Researcher: How does a small helical protein cover a patch of aromatic and aliphatic side chains that has charged residues along its edges? The target is a PadR N-terminal domain-containing transcription regulator from Cuniculiplasma, and the binder is a 65-residue minibinder.

Target sequence: MKGGMLNYWIMRNISEGPLKGADIIKEMSRKSNGRWRPSPGSVYPALSHMEEKGFVKRDNDGRYSITEEGRNEMKKYDDMVKNLIGTENVNDILEETTANLTYIIETFDYSRFDPSKINDMKTKIMVVLEKIKESED

Starting binder: MLDDESFFDLIKVVVEAIKAMNGTGNYSPSERKVIDLVKKKNPEFSSEEIEMVLDLIDEIKKENQ

The two are predicted to dock like this:
């Protein structure tokens, strides 16, 4: 579908409440701190097309609101992001942390390490151990 | 503005750039560094488009809190 990113952000802005087309443009510019201001020449055709598809509806006073079909269309992108960022990022952090700890264990020389950094690491490890113990019981 | 297919592609490459930086120990990469990495490998995407996807990722992360 043409303008998939534009359509997504239009729907996201009106999902918080109905807006006129001019207010949609203003909100997109405001939320991006002026980095992005879509033109009326792109926004109004996108609204018309989404209305034809049943993703948005236009009220008697000219405000656009999102439909249930529009929310489902927006959800396709949200679900893709959720699947891609799932728990893999957390597991990558755990793997990297474990590798760093292994290196410290194998090369530990107290005279070479900054004592304040060792104490900070010790404190954080103790907190992590407590959280793990709480989750086990 | 990107069509559906290019939008999906951009989401994939932005998430992969973030993961690649995490693999180097950079767990809170700056927006600039992510943009630079994505553009280096995918020069067809603009900084504006990448920023919009980063905003989407941030909103999804907030919703999972």
């Amino acid at each position: 579908m043409k303008g998939g990113m534009l359509n997504y952000w239009i729907m996201r802005n009106i999902s918080e409440g109905p807006l006129k087309g001019a207010d949609i443009i203003k909100e997109m510019s405001r939320k991006s701190n002026g980095r992005w201001r879509p033109s009326p020449g792109s926004v109004y055709p996108a609204l018309s097309h989404m209305e034809e598809k049943g993703f948005v509806k236009r009220d008697n006073d000219g405000r656009y609101s999102i439909t249930e079909e529009g929310r489902n269309e927006m959800k396709k992108y949200d679900d893709m992001v959720k699947n891609l960022i799932g728990t893999e990022n957390v597991n990558d952090i755990l793997e990297e942390t474990t590798a760093n700890l292994t290196y410290i264990i194998e090369t530990f020389d107290y005279s070479r390490f900054d004592p304040s950094k060792i104490n900070d690491m010790k404190t954080k490890i103790m907190v992590v151990l407590e959280k793990i113990k709480e989750s086990e019981d | 503005m990107l069509d559906d297919e290019s939008f999906f592609d951009l989401i994939k490459v932005v998430v992969e750039a973030i993961k690649a930086m995490n693999g180097t120990g950079n767990y809170s990469p700056s927006e600039r560094k992510v943009i630079d990495l994505v553009k280096k490998k995918n020069p067809e995407f603009s900084s504006e488009e990448i920023e919009m996807v980063l905003d989407l990722i941030d909103e999804i992360k907030k919703e999972n809190q």

Modeller: Every structure and effect here is predicted, with no binding measurements behind it. The binder starts with its first and third helices across the target's Tyr8, Trp9, Trp36 and the stretch from Tyr77 to Ile85, with the target's Arg12 and Arg35 alongside. Each variant is compared with the reference, the best binder so far.

Researcher: Indicate whether L2F+M52H raises, lowers or preserves predicted binding.

Modeller: Lowers it. Binder Leu2 makes backbone hydrogen bonds with target Gly4 and Met5, whereas Phe2 only rests against Lys2 and Gly4. His52 loses Met52's contact with target Trp9, though it reaches target Met1, and the binder's own Met1 loses its packing. Either mutation could be responsible.

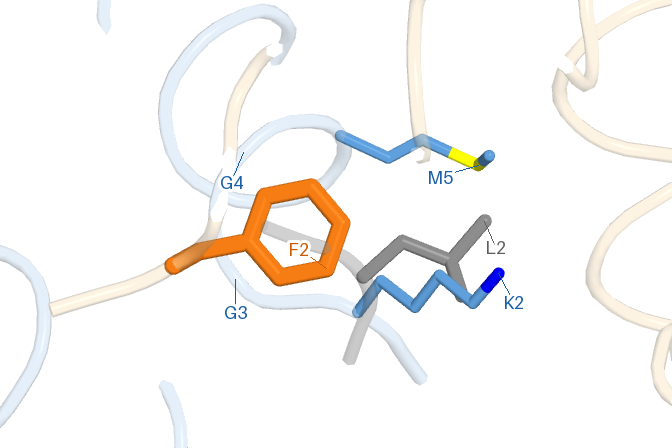
L2F near target Lys2, Gly4 and Met5, with the old binder overlaid on the new pose, the old side chain gray, the new one orange and target residues blue. Only one of the repeated predictions is pictured each time, with dashes for its possible hydrogen bonds; the discussion ignores those that don't recur across predictions.

Researcher: Tell me if N22G compromises binding.

Modeller: No, predicted binding is intact. Neither Asn22 nor Gly22 makes a lasting contact with the target, so there seems little to lose.

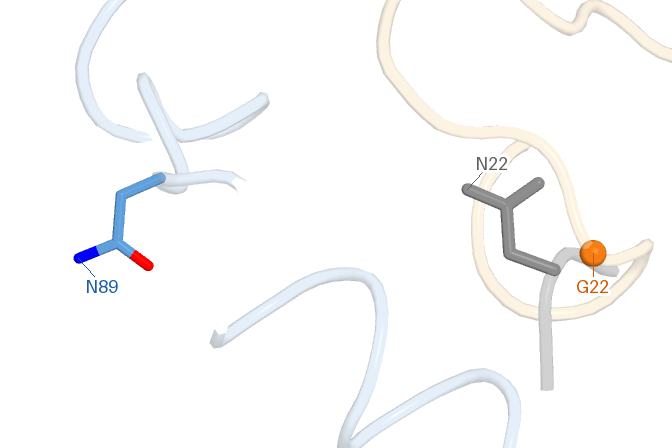
N22G with target Asn89.

Researcher: Does the V15T variant hold on to the target more tightly?

Modeller: Seemingly not; its predicted grip loosens. Binder Val15 nestles against target Leu84 and Ile85. Threonine swaps a methyl for a hydroxyl, which plausibly suits that greasy spot poorly, but the variant's pose is too uncertain to confirm this.

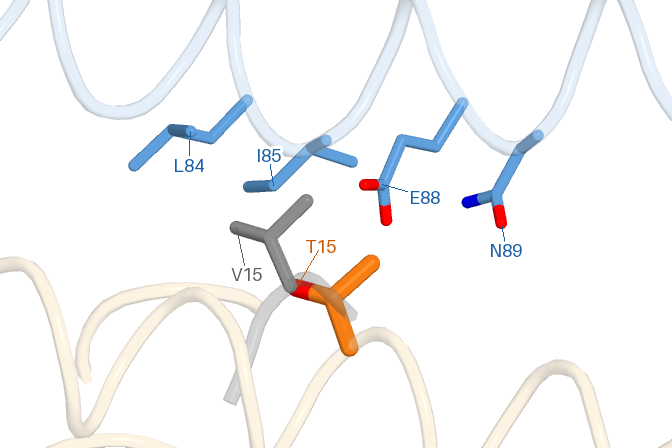
V15T with target Leu84, Ile85, Glu88 and Asn89.

Researcher: What does V15L+L56W do to binding?

Modeller: It lowers predicted binding sharply. Binder Val15 meets target Leu84 and Ile85, while Leu56 sits among target Tyr8, Trp9 and Val81. Enlarging both may crowd the interface, but with no reliable pose and two mutations together, I cannot assign blame.

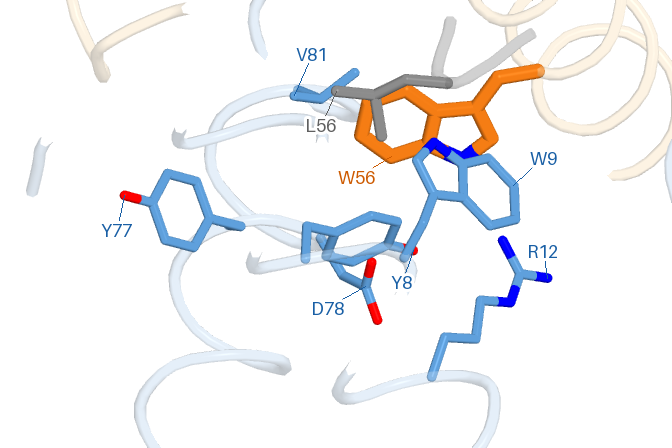
L56W with target Tyr8, Trp9, Arg12 and Val81.

Researcher: Is binding compromised by F8Y+E59H?

Modeller: No, it is expected to stay about the same. Binder Tyr8 lies against target Tyr77 and Met80 as Phe8 does. His59 hydrogen-bonds to target Arg12 in place of Glu59's salt bridge, and binder Glu63 loses its bridge to that arginine too, suggesting these charge pairs are dispensable.

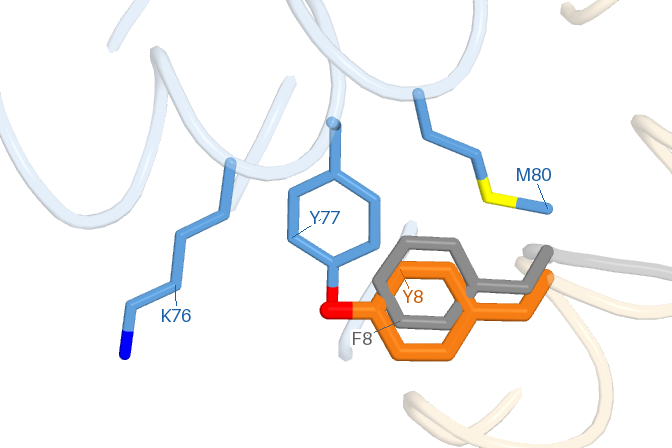
F8Y with target Lys76, Tyr77 and Met80.

Researcher: Does E48L give a tighter hold?

Modeller: Seemingly yes, by prediction, and it becomes the reference. Binder Glu48 leans on target Trp36; Leu48 contacts both Trp36 and Arg35, and binder Met52 now reaches target Ser32. A nonpolar side chain probably suits the indole ring and the arginine's hydrocarbon stem better than a carboxylate, which is costly to remove from water.

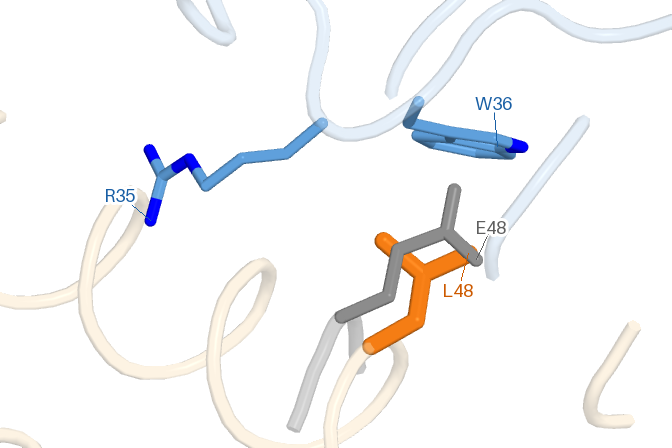
E48L with target Arg35 and Trp36.

Researcher: Indicate which way N64A moves binding, if at all.

Modeller: Predicted binding is preserved. Binder Asn64 only grazes target Lys82, and Ala64 gives up that marginal contact at no evident cost.

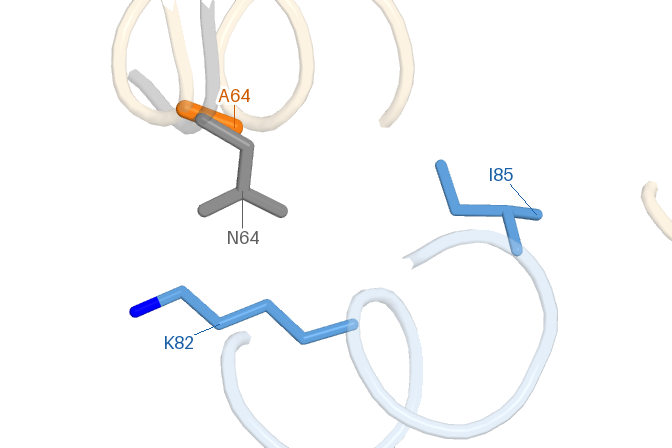
N64A with target Lys82 and Ile85.

Researcher: Tell me if Y27W compromises binding.

Modeller: No, it is intact in the prediction. In the reference, binder Tyr27 rests on target Glu96 from a loop. Trp27 finds no stable partner, and binder Met52 slips off target Ser32. Neither contact appears to count for much.

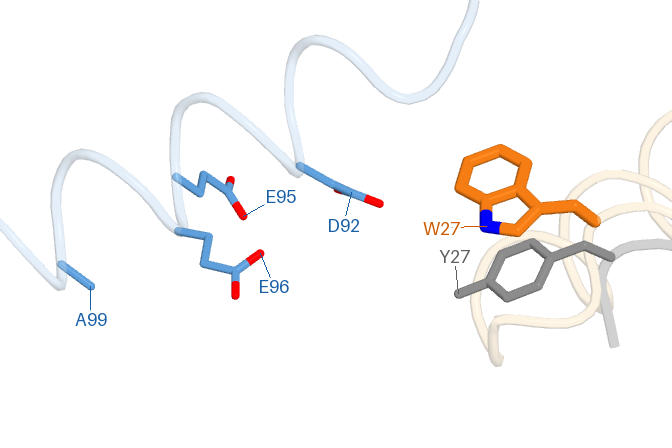
Y27W with target Asp92, Glu95 and Glu96.

Researcher: Does the I57F variant hold on more tightly?

Modeller: Seemingly not; the modelled grip loosens. Binder Ile57 just brushes target Val81, while Phe57 makes fuller contact, and binder Glu63 ends up near target Asp78. That repulsion, or strain from fitting the ring, might outweigh the added packing.

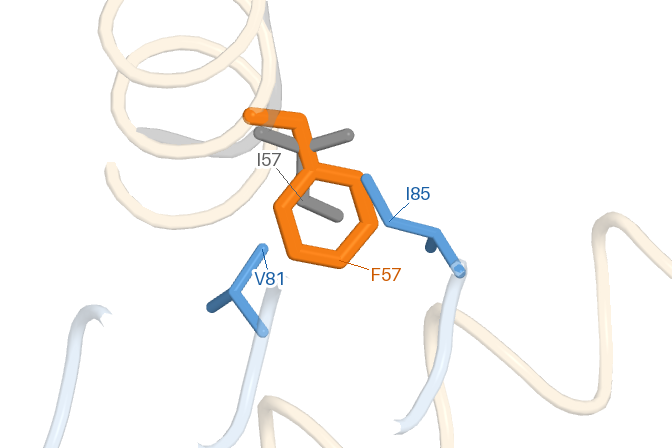
I57F with target Val81 and Ile85.

Researcher: Does E63I raise, lower or preserve binding?

Modeller: Preserves it, as computed. Binder Glu63's salt bridge with target Arg12 gives way to a glancing touch from Ile63, and binder Met52 loses target Ser32. Again, this bridge looks optional.

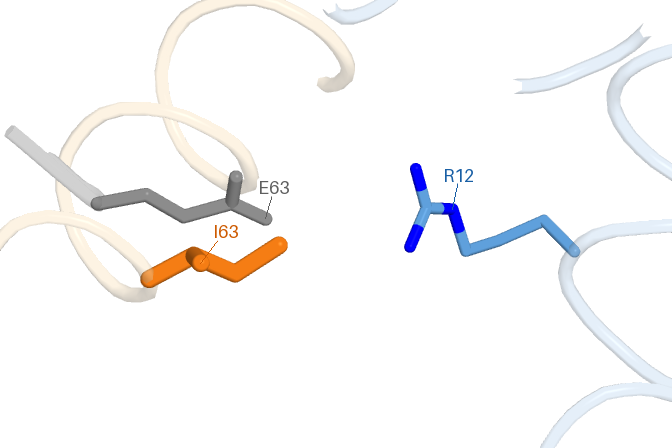
E63I with target Arg12.

Researcher: Tell me if L2W compromises binding.

Modeller: Yes, predicted binding is compromised. Binder Trp2 moves to target Asn7 and His49, abandoning Leu2's backbone bonds with Gly4 and Met5. Binder Met1 leaves target Met5 and Trp36, and new contacts from binder Leu48 and Glu49 to the target's N-terminus do not compensate. As with Phe2, a ring here seems to disrupt the backbone pairing.

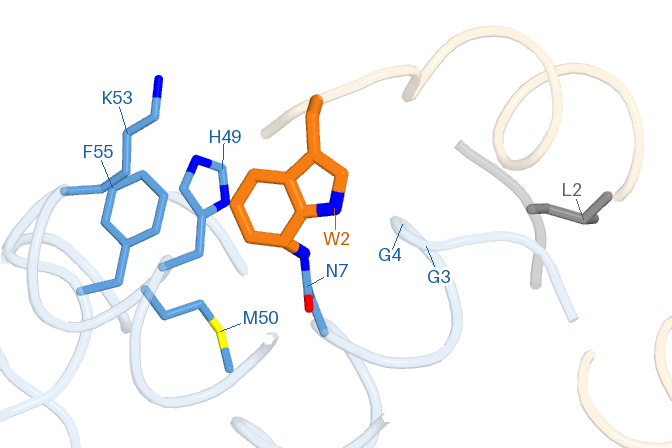
L2W with target Gly4, Asn7 and His49, the old binder overlaid on the new pose.

Researcher: Does the F8K variant grip more tightly?

Modeller: Seemingly yes; predicted binding improves, and F8K joins E48L in the reference. Binder Lys8 lies against target Tyr77 and Met80, just as phenylalanine and tyrosine do. Its methylenes may supply the packing while its charged tip stays in water, but the unchanged contacts do not explain the gain.

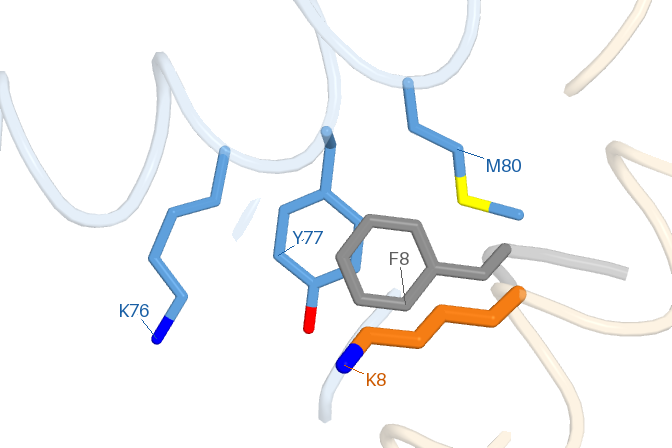
F8K with target Lys76, Tyr77 and Met80.

Researcher: Indicate whether M1S+E59M raises, lowers or preserves binding.

Modeller: Raises it in the prediction, so both enter the reference. Binder Ser1 trades Met1's packing against target Met5 and Trp36 for a hydrogen bond to the backbone of target Leu6. Met59 drops Glu59's salt bridge but still lies along target Arg12. A polar anchor and a nonpolar cover for the arginine's stem could each help; their effects cannot be separated.

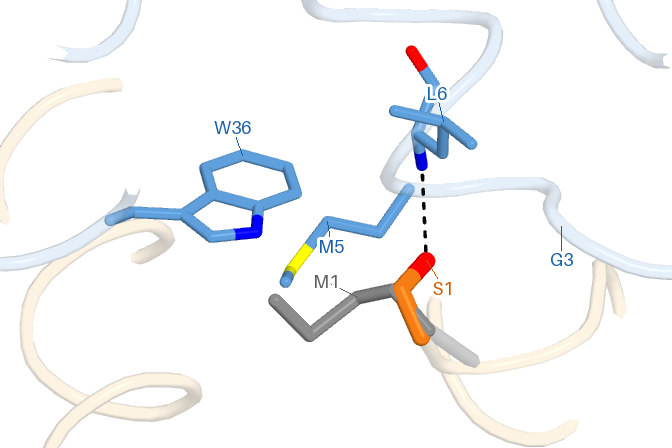
M1S with target Met5, Leu6 and Trp36.

Researcher: Is binding compromised by E51L?

Modeller: No, it is predicted to be intact. Binder Leu51 keeps Glu51's packing against target Arg35 but cannot form its salt bridge. Binder Glu31 picks up a bridge to that arginine, which may offset the loss.

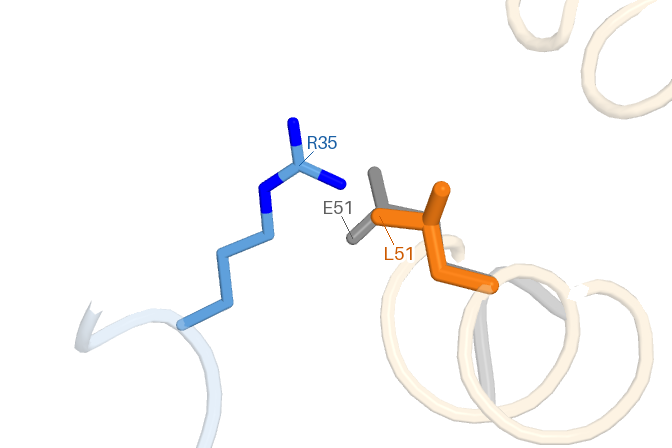
E51L with target Arg35.

Researcher: Does E49D tighten the hold?

Modeller: Seemingly not; the computed grip stays similar. Binder Asp49 is a methylene shorter than Glu49, yet keeps both the charge and the contact with target Met5.

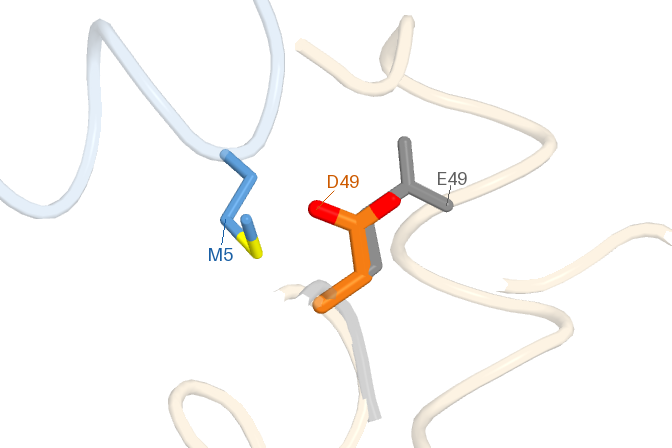
E49D with target Met5.

Researcher: Indicate what N22R+D55Q does to binding.

Modeller: It preserves predicted binding. Binder Arg22 forms a salt bridge with target Glu88, where Asn22 has no partner, and Gln55 rests on target Trp9 as Asp55 does. An exposed bridge may add little because water competes for both charges.

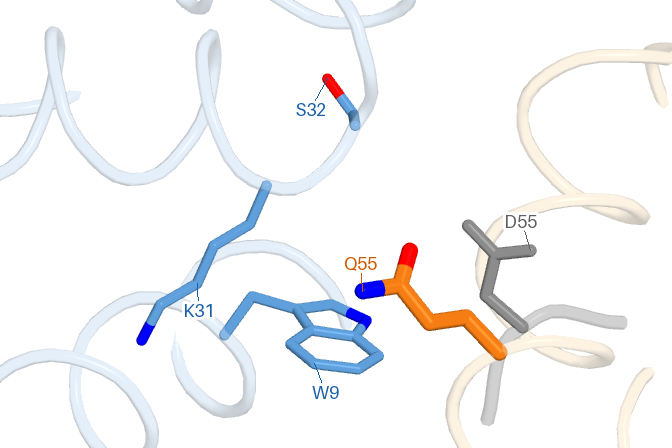
D55Q with target Trp9, Lys31 and Ser32.

Researcher: Tell me if E5K compromises binding.

Modeller: No, binding is expected to be intact. Neither Glu5 nor Lys5 of the binder engages the target consistently, which probably explains why the charge reversal passes unnoticed.

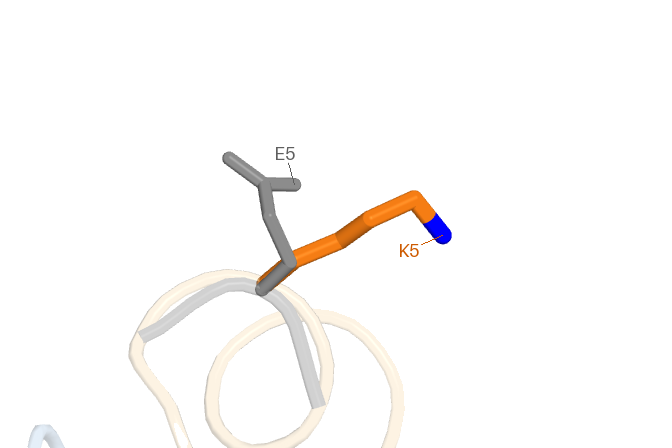
E5K, with no target residue close enough to draw.

Researcher: Does the N26D+L56M variant hold on more tightly?

Modeller: Seemingly not; its predicted grip stays similar. Binder position 26 stays out of contact. Met56 keeps Leu56's partners, target Tyr8, Trp9 and Val81, and adds Tyr77. Binder Glu31 gains a bridge to target Arg35, while binder Val15 loses target Ile85. Flexible methionine apparently fits here, without net benefit.

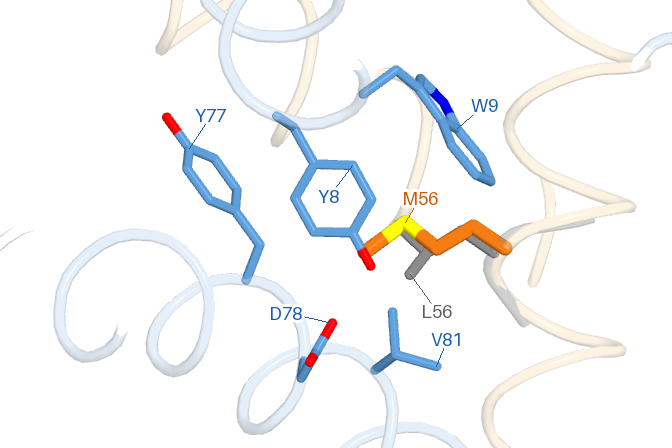
L56M with target Tyr8, Trp9, Tyr77 and Val81.

Researcher: Which design comes out best overall?

Modeller: The one carrying M1S+F8K+E48L+E59M. Its predicted binding is far better than the starting binder's, and its interface is modelled with confidence.

Final binder: SLDDESFKDLIKVVVEAIKAMNGTGNYSPSERKVIDLVKKKNPEFSSLEIEMVLDLIDMIKKENQ

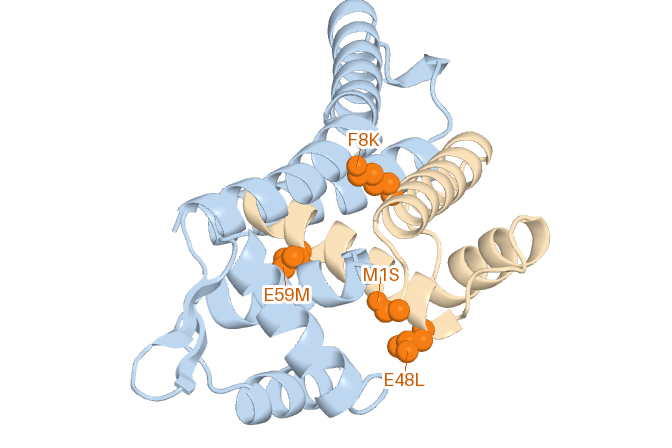
The final complex, with the target pale blue, the binder pale orange and side chains that differ from the start as orange spheres.

Researcher: What does this target want from a binder?

Modeller: The predictions favor a nonpolar core of moderate-sized side chains. Binder Phe7, Ile11, Val15, Met52, Leu56 and Ile60 cover the target's Met5, Tyr8, Trp9, Trp36 and the helix from Tyr77 to Ile85, although several of those binder positions are never varied alone. Methionine also appears acceptable at 56.

Around that core, they favor leucine over glutamate at binder position 48, beside target Trp36 and Arg35, and lysine over phenylalanine at 8, against target Tyr77 and Met80. Leu2 is worth keeping for its backbone pairing with target Gly4 and Met5. Ser1 and Met59 are favored as a pair, while individual salt bridges to target Arg12 and Arg35 seem replaceable.

They disfavor aromatic rings at binder position 2, phenylalanine at 57, threonine at 15, and leucine at 15 combined with tryptophan at 56.